Designing a minibinder against a Flavobacterium LTXXQ motif family protein

A proline in a short loop between two helices marks this site on the target, an LTXXQ motif family protein from Flavobacterium. Around it lie leucines, lysines and glutamates, facing a helical binder of 71 residues.

Target sequence: MKKIIAVLTLCLAFTLGANAQDKKGLSKEEIAKTEKLRKELPPEVAGKNDAIELIKYLGLDEKNLETFARLFTKKYKVLTTEGLTAERKSELAGSIEAKLRAGLTAEQMKKLDQNPELLNRLIKQ

Starting binder: SLEELLAEAIRENMKFIFKKVEKKGKLNESDKKFLRIIIRGLNAAKAEFEANGWNTKKIEEYIARLEKIVS

Modelled complex:
């Protein structure tokens, strides 16, 4: 499970690189380059990546893919909007978090809250 | 299935990477180093697919294409 998450991150963007140390750690420059690439992905691809990461972390049924992929695709479409203000970014983050909390059980949301790095990536990035 | 979901995600991400490589044309050493990171990730994915008894053929094709590009 951790290797599958790391693989998706490694292929396109490092979002959960906790176990990457075994493969000769990446420099700060390499990490920044992978993060830039992740943000340059088409919104539908990036959104699906986020949804898969959520599903695998929480052990959700794969039929949840469409719902969360749509949520995260919308996130990335807004984030790539020309002229996006800091206020609109903050409103987006709040909206995404609210929808995540509404779409998950209390137990699932508690588990996600225990991984603030993942949660921040899902709501802000 | 989880196999199909992950295979499709990998395919979509690789389609984007190959499109960028094609657009770039001539790759410098920084570009090749980045693609070698992607190859390491694909080899890890291949190992995970093998551990689950899943089909690795497309992943192997992606690895072979990238290895040729960075050679």

All structures and outcomes here come from computed predictions, not from measurements of binding. Each candidate is made from, and compared with, the parent sequence, meaning the best design so far.

1. What does E12K/F16I, in the binder's first helix, do? Predicted binding is greatly reduced. In the parent sequence, Glu12 forms a salt bridge with target Lys48, and Phe16 rests against target Leu37, Glu40, Leu41 and Pro42. The candidate cannot be placed reliably, so its contacts are unknown. Charge repulsion and loss of the ring are plausible causes, but their effects cannot be separated.

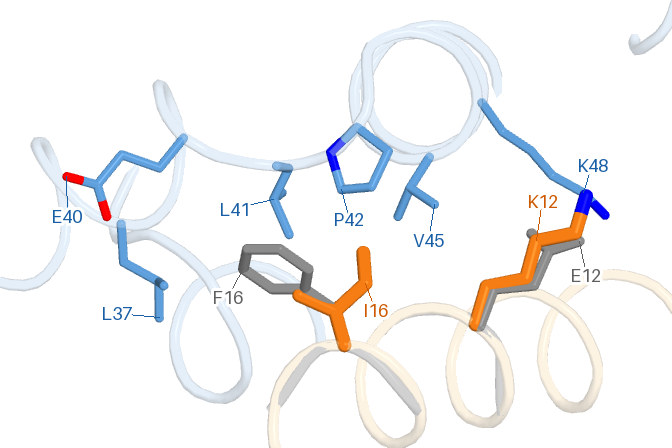
E12K/F16I is laid onto the parent sequence's pose near target Leu37, Pro42 and Lys48, with old side chains gray, new ones orange and target residues blue. Each close-up shows one of several predicted models, with close polar atoms joined by dashes; the description keeps to bonds found in a majority of the models.

2. How does L5I/F34L, spanning the first and second helices, fare? The modelled interface improves greatly, and this becomes the parent sequence. Binder Ile5 keeps target Glu62 and Leu65 but leaves Ile52. Binder Leu34 touches only target Thr34, where phenylalanine also reached Lys33 and Leu37. The binder moves, and its Ser1 loses a backbone hydrogen bond to target Glu62. These losses do not explain the gain, and neither change can be credited alone.

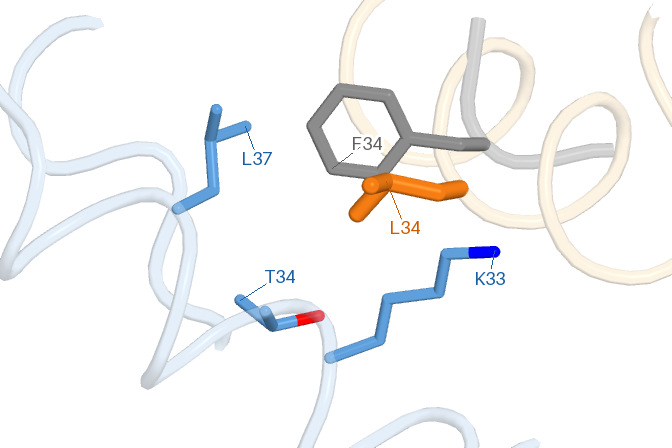
F34L is shown beside target Lys33, Thr34 and Leu37.

3. What follows from K20A in the first helix? The candidate ranks far worse. Binder Lys20 lies along target Leu37 and pairs with target Glu40, whereas alanine makes no lasting contact and the binder shifts. Lysine probably suits this spot because it offers both a hydrocarbon stem and a charged tip.

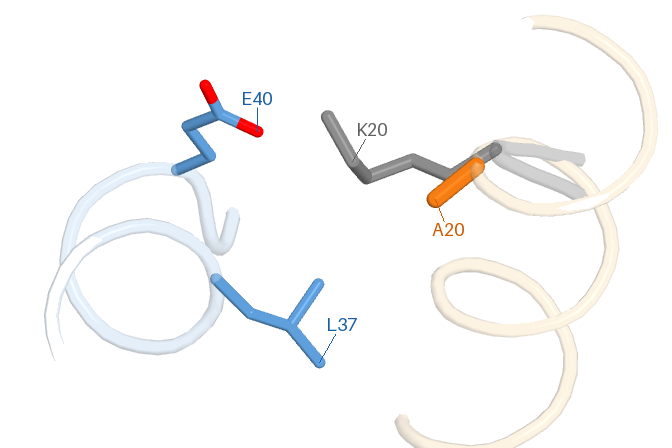
K20A is shown with target Leu37 and Glu40.

4. Where does F16H/K20M stand? It is strongly disfavored by the calculation. In an altered pose, binder His16 retains target Leu41 and Pro42 but loses Leu37 and Glu40. Binder Met20 still meets target Leu37 but cannot form the salt bridge. Either loss could contribute.

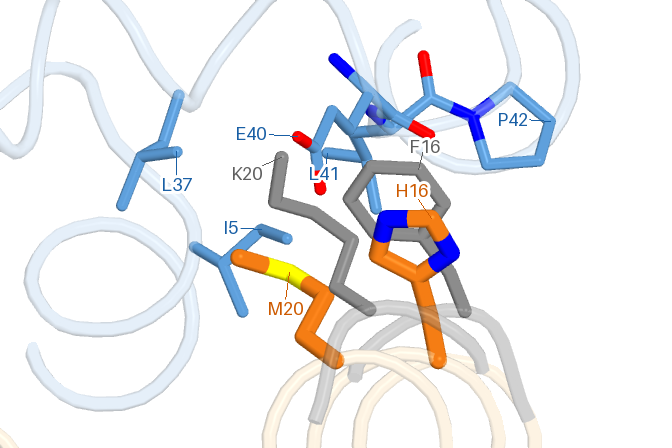
F16H/K20M appears among target Leu37, Glu40, Leu41 and Pro42.

5. What is the effect of F16Y/K24R, both in the first helix? The predicted effect is strongly negative. Binder Tyr16 keeps only target Pro42, perhaps because its hydroxyl fits poorly in the patch. Binder Lys24 sits near the like charge of target Lys33, while Arg24 has no stable partner. Salt bridges from binder Asp31 to target Lys33 and from binder Lys33 to target Glu30 also disappear.

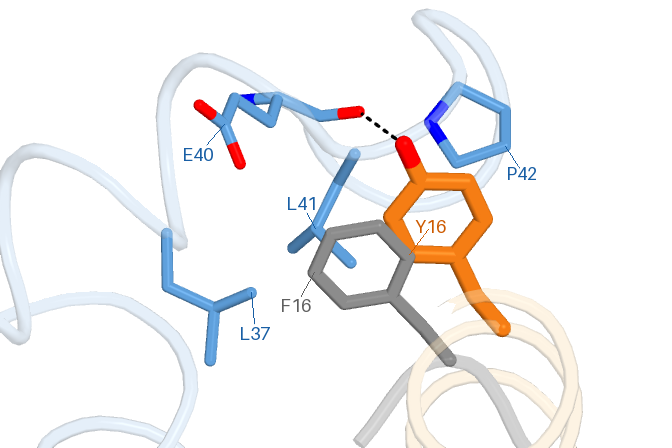
F16Y is drawn with target Leu37, Glu40, Leu41 and Pro42.

6. How does I38V/E48W, in the second helix, compare? The modelled interface deteriorates sharply. Binder Trp48 reaches target Lys56, where glutamate only grazes target Lys3 and Ile4. However, the shorter Val38 loses target Phe14, as does binder Asn13 in the shifted pose. The new contacts apparently fail to make up for the lost packing.

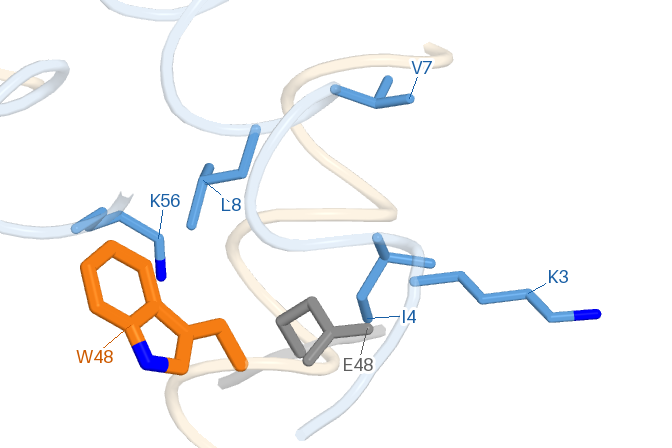
E48W is shown with target Lys3, Ile4 and Lys56.

7. What happens with A9K/E48L? Predicted binding is much reduced. In the parent sequence, first-helix Ala9 skims target Lys48 and Ile52, and binder Glu48 is only lightly engaged. No dependable pose emerges for the candidate. A lysine near target Lys48 might be repelled, but neither change is isolated.

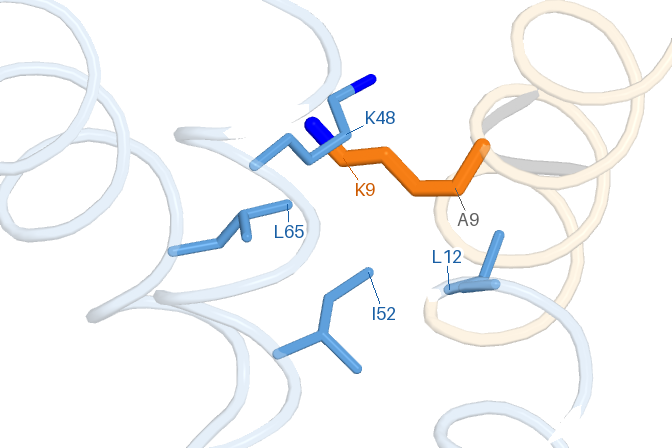
A9K is overlaid on the parent sequence's pose near target Lys48, Ile52 and Leu65.

8. What does L2M, at the start of the first helix, do? Predicted binding is improved, and the change is carried forward. Binder Leu2 hardly reaches target Glu62, whereas Met2 and Ser1 now both form backbone hydrogen bonds with it. Binder Ile37 also gains target Glu30, although the salt bridges of binder Asp31 and Lys33 are lost. Because the new bonds involve backbone, methionine may help indirectly, by settling the helix end.

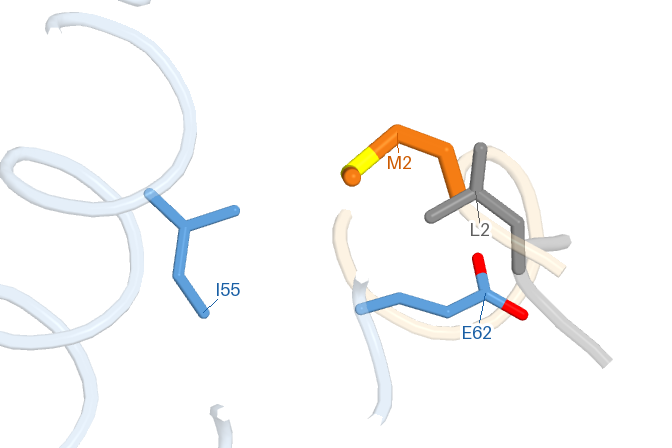
L2M appears beside target Ile55 and Glu62.

9. How does F16S fare? It ranks far worse. Binder Ser16 merely brushes target Leu41 and Pro42, loses target Leu37 and Glu40, and leaves the binder repositioned. This single change suggests that the patch needs a broad nonpolar surface, which a small polar side chain cannot supply.

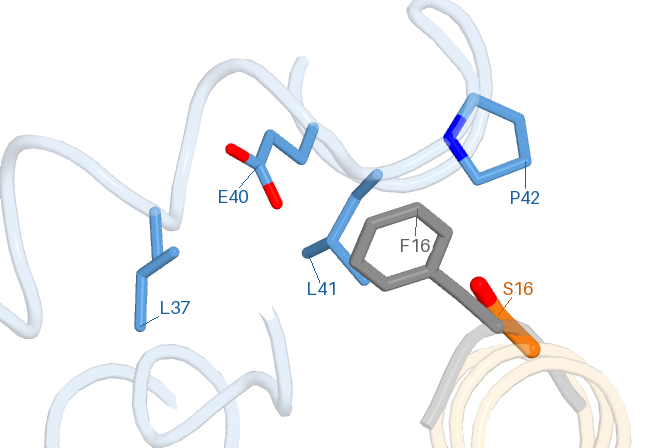
F16S is shown against target Leu37, Glu40, Leu41 and Pro42.

10. What comes of L34W/I37Y in the second helix? The modelled interface deteriorates. Binder Leu34 by now touches target Lys33 and Leu37; tryptophan keeps the latter and hydrogen-bonds to target Thr34. Binder Tyr37 retains target Leu26 but loses isoleucine's contact with target Glu30. The binder moves, possibly to accommodate the bulkier rings.

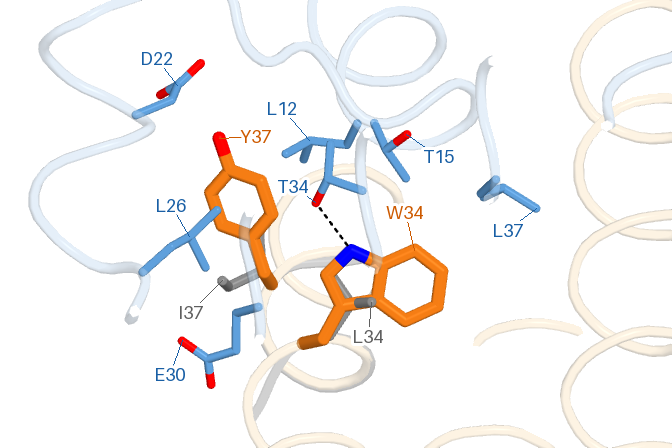
L34W/I37Y is shown near target Leu26, Glu30, Thr34 and Leu37, with the old binder laid onto the new pose.

11. Where does G41A/A64E, in the second and third helices, rank? It ranks worse. Binder Gly41 lightly touches target Leu10, while Ala41 has no persistent contact, and position 64 has none before or after. The pose changes, and binder Lys33 regains its salt bridge to target Glu30. The contacts offer no clear explanation.

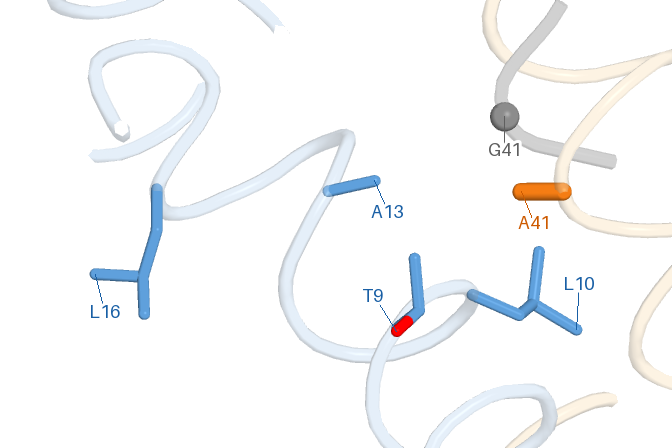
G41A is drawn with target Thr9, Leu10 and Ala13.

12. What is the result of N13F in the first helix? The calculation strongly disfavors it. Binder Asn13 leans on target Phe14 and hydrogen-bonds to target Asn49. Phenylalanine instead meets target Leu12, Thr15 and Leu41, and the displaced binder loses contacts at its Leu6, Ser30 and Ile37. The amide's directional bond may set an alignment that a nonpolar ring cannot hold.

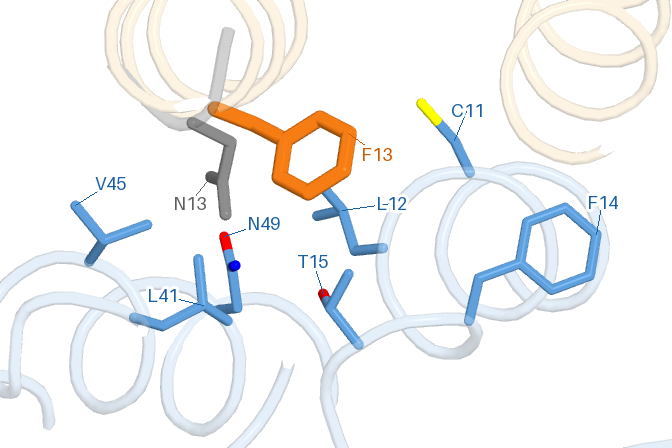
N13F appears among target Leu12, Phe14, Thr15, Leu41 and Asn49.

13. What does G41A do alone? The predicted effect is negative. This time binder Ala41 contacts target Cys11 and Leu12, replacing glycine's faint touch on target Leu10. Both candidates with this alanine move and rank worse, so even a methyl group may disturb the fit beside this target loop.

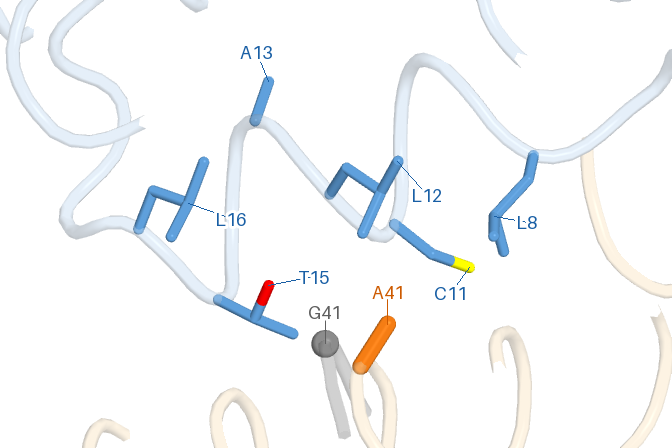
G41A is shown beside target Cys11 and Leu12.

14. How does M2H compare? Predicted binding is sharply reduced. Binder His2 preserves the backbone hydrogen bond to target Glu62 and adds packing against it, while binder Asp31 regains its salt bridge with target Lys33. These contacts do not account for the drop.

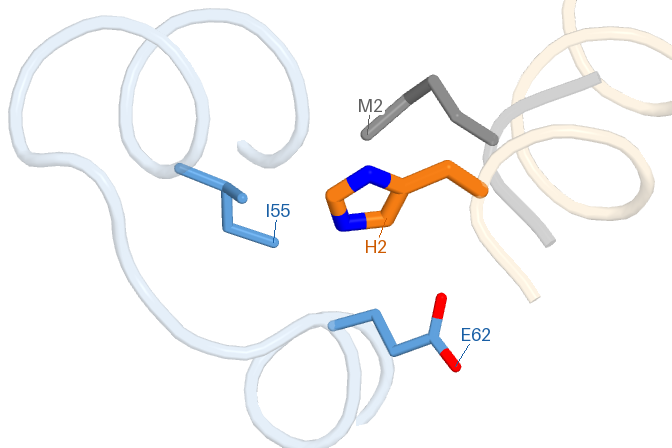
M2H is drawn with target Ile55 and Glu62.

15. What follows from S30Q/R40K in the second helix? The candidate is disfavored by the calculation. Binder Ser30 hydrogen-bonds to target Lys33, but the longer glutamine bonds to target Glu29 instead. Binder Lys40 loses arginine's marginal contact with target Lys24 and Leu26. Target Glu30 trades packing with binder Ile37 for a salt bridge with binder Lys33. The original partners may fit better, though neither change is tested alone.

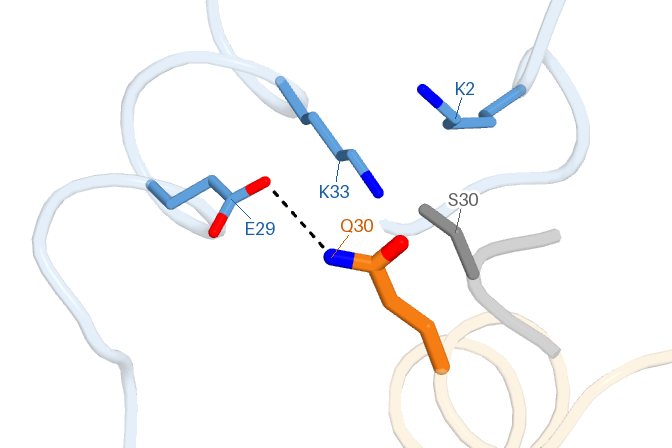
S30Q appears near target Glu29 and Lys33.

16. What happens with L6D/F16H in the first helix? The modelled interface deteriorates. Binder Leu6 lies against target Ile52, whereas Asp6 pairs with target Lys56. Binder His16 again keeps only target Leu41 and Pro42. In the new pose, binder Glu8 pairs with target Lys48, but binder Lys20 leaves target Leu37. The added salt bridges seem not to repay the lost nonpolar contact.

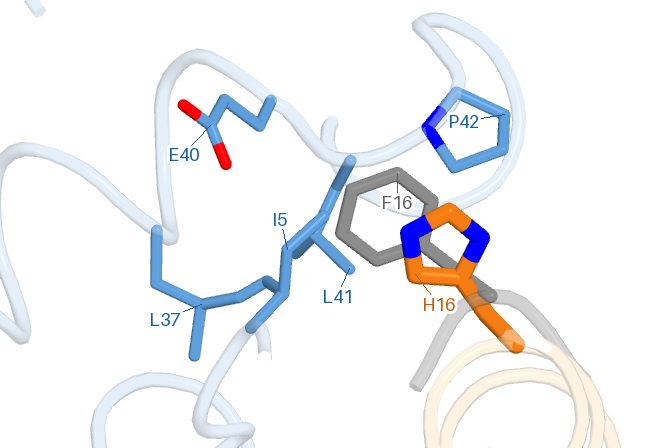
F16H is shown with target Leu37, Glu40, Leu41 and Pro42.

17. How does M2K/S30K fare? It ranks far worse. Binder Lys2 touches target Glu62, but the backbone hydrogen bonds from binder positions 1 and 2 vanish as the pose changes. Binder Lys30 pairs with target Glu29, yet places a positive charge beside target Lys33, serine's former partner. Lost bonds and repulsion could both contribute.

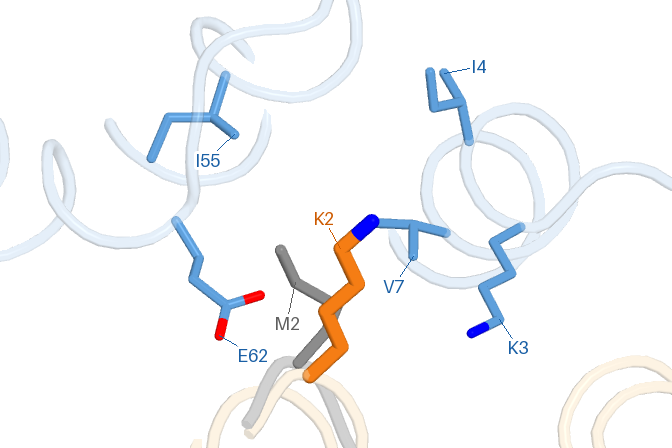
M2K is drawn near target Ile55 and Glu62.

The best design overall carries L2M/L5I/F34L. It ranks far better than the start, and its interface is predicted with confidence.

Final binder: SMEEILAEAIRENMKFIFKKVEKKGKLNESDKKLLRIIIRGLNAAKAEFEANGWNTKKIEEYIARLEKIVS

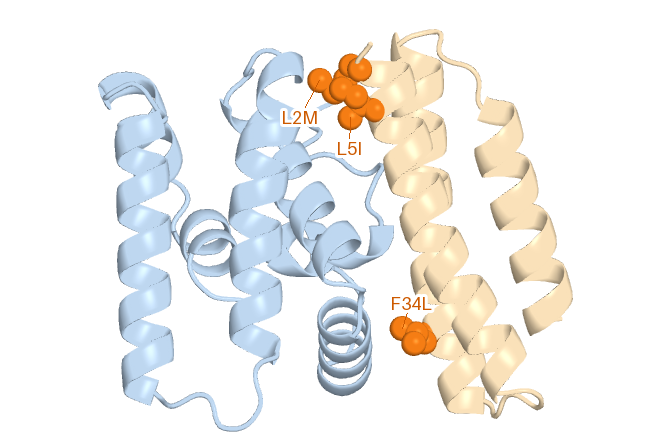
The whole final complex shows the target in pale blue and the binder in pale orange, with the L2M/L5I/F34L side chains as orange spheres.

Against this target, the predictions favor a binder whose first helix presents Phe16 to the patch from target Leu37 to Pro42, Lys20 to target Leu37 and Glu40, and Asn13 to target Phe14 and Asn49. Single changes support each choice: a nonpolar ring, a long positive side chain and a small amide. They also support methionine over leucine or histidine at binder position 2, and glycine over alanine at 41.

Evidence from paired changes is less specific. It favors binder Ile5 and Leu34 together, a negative Glu12 opposite target Lys48, a small polar Ser30 beside target Lys33, and aliphatic side chains at binder positions 6, 37 and 38 against target Ile52, Leu26 and Phe14, respectively. The calculations argue against smaller or more polar replacements for binder Phe16, bulky rings at binder positions 34 and 37, and new positive charges beside the target's lysines.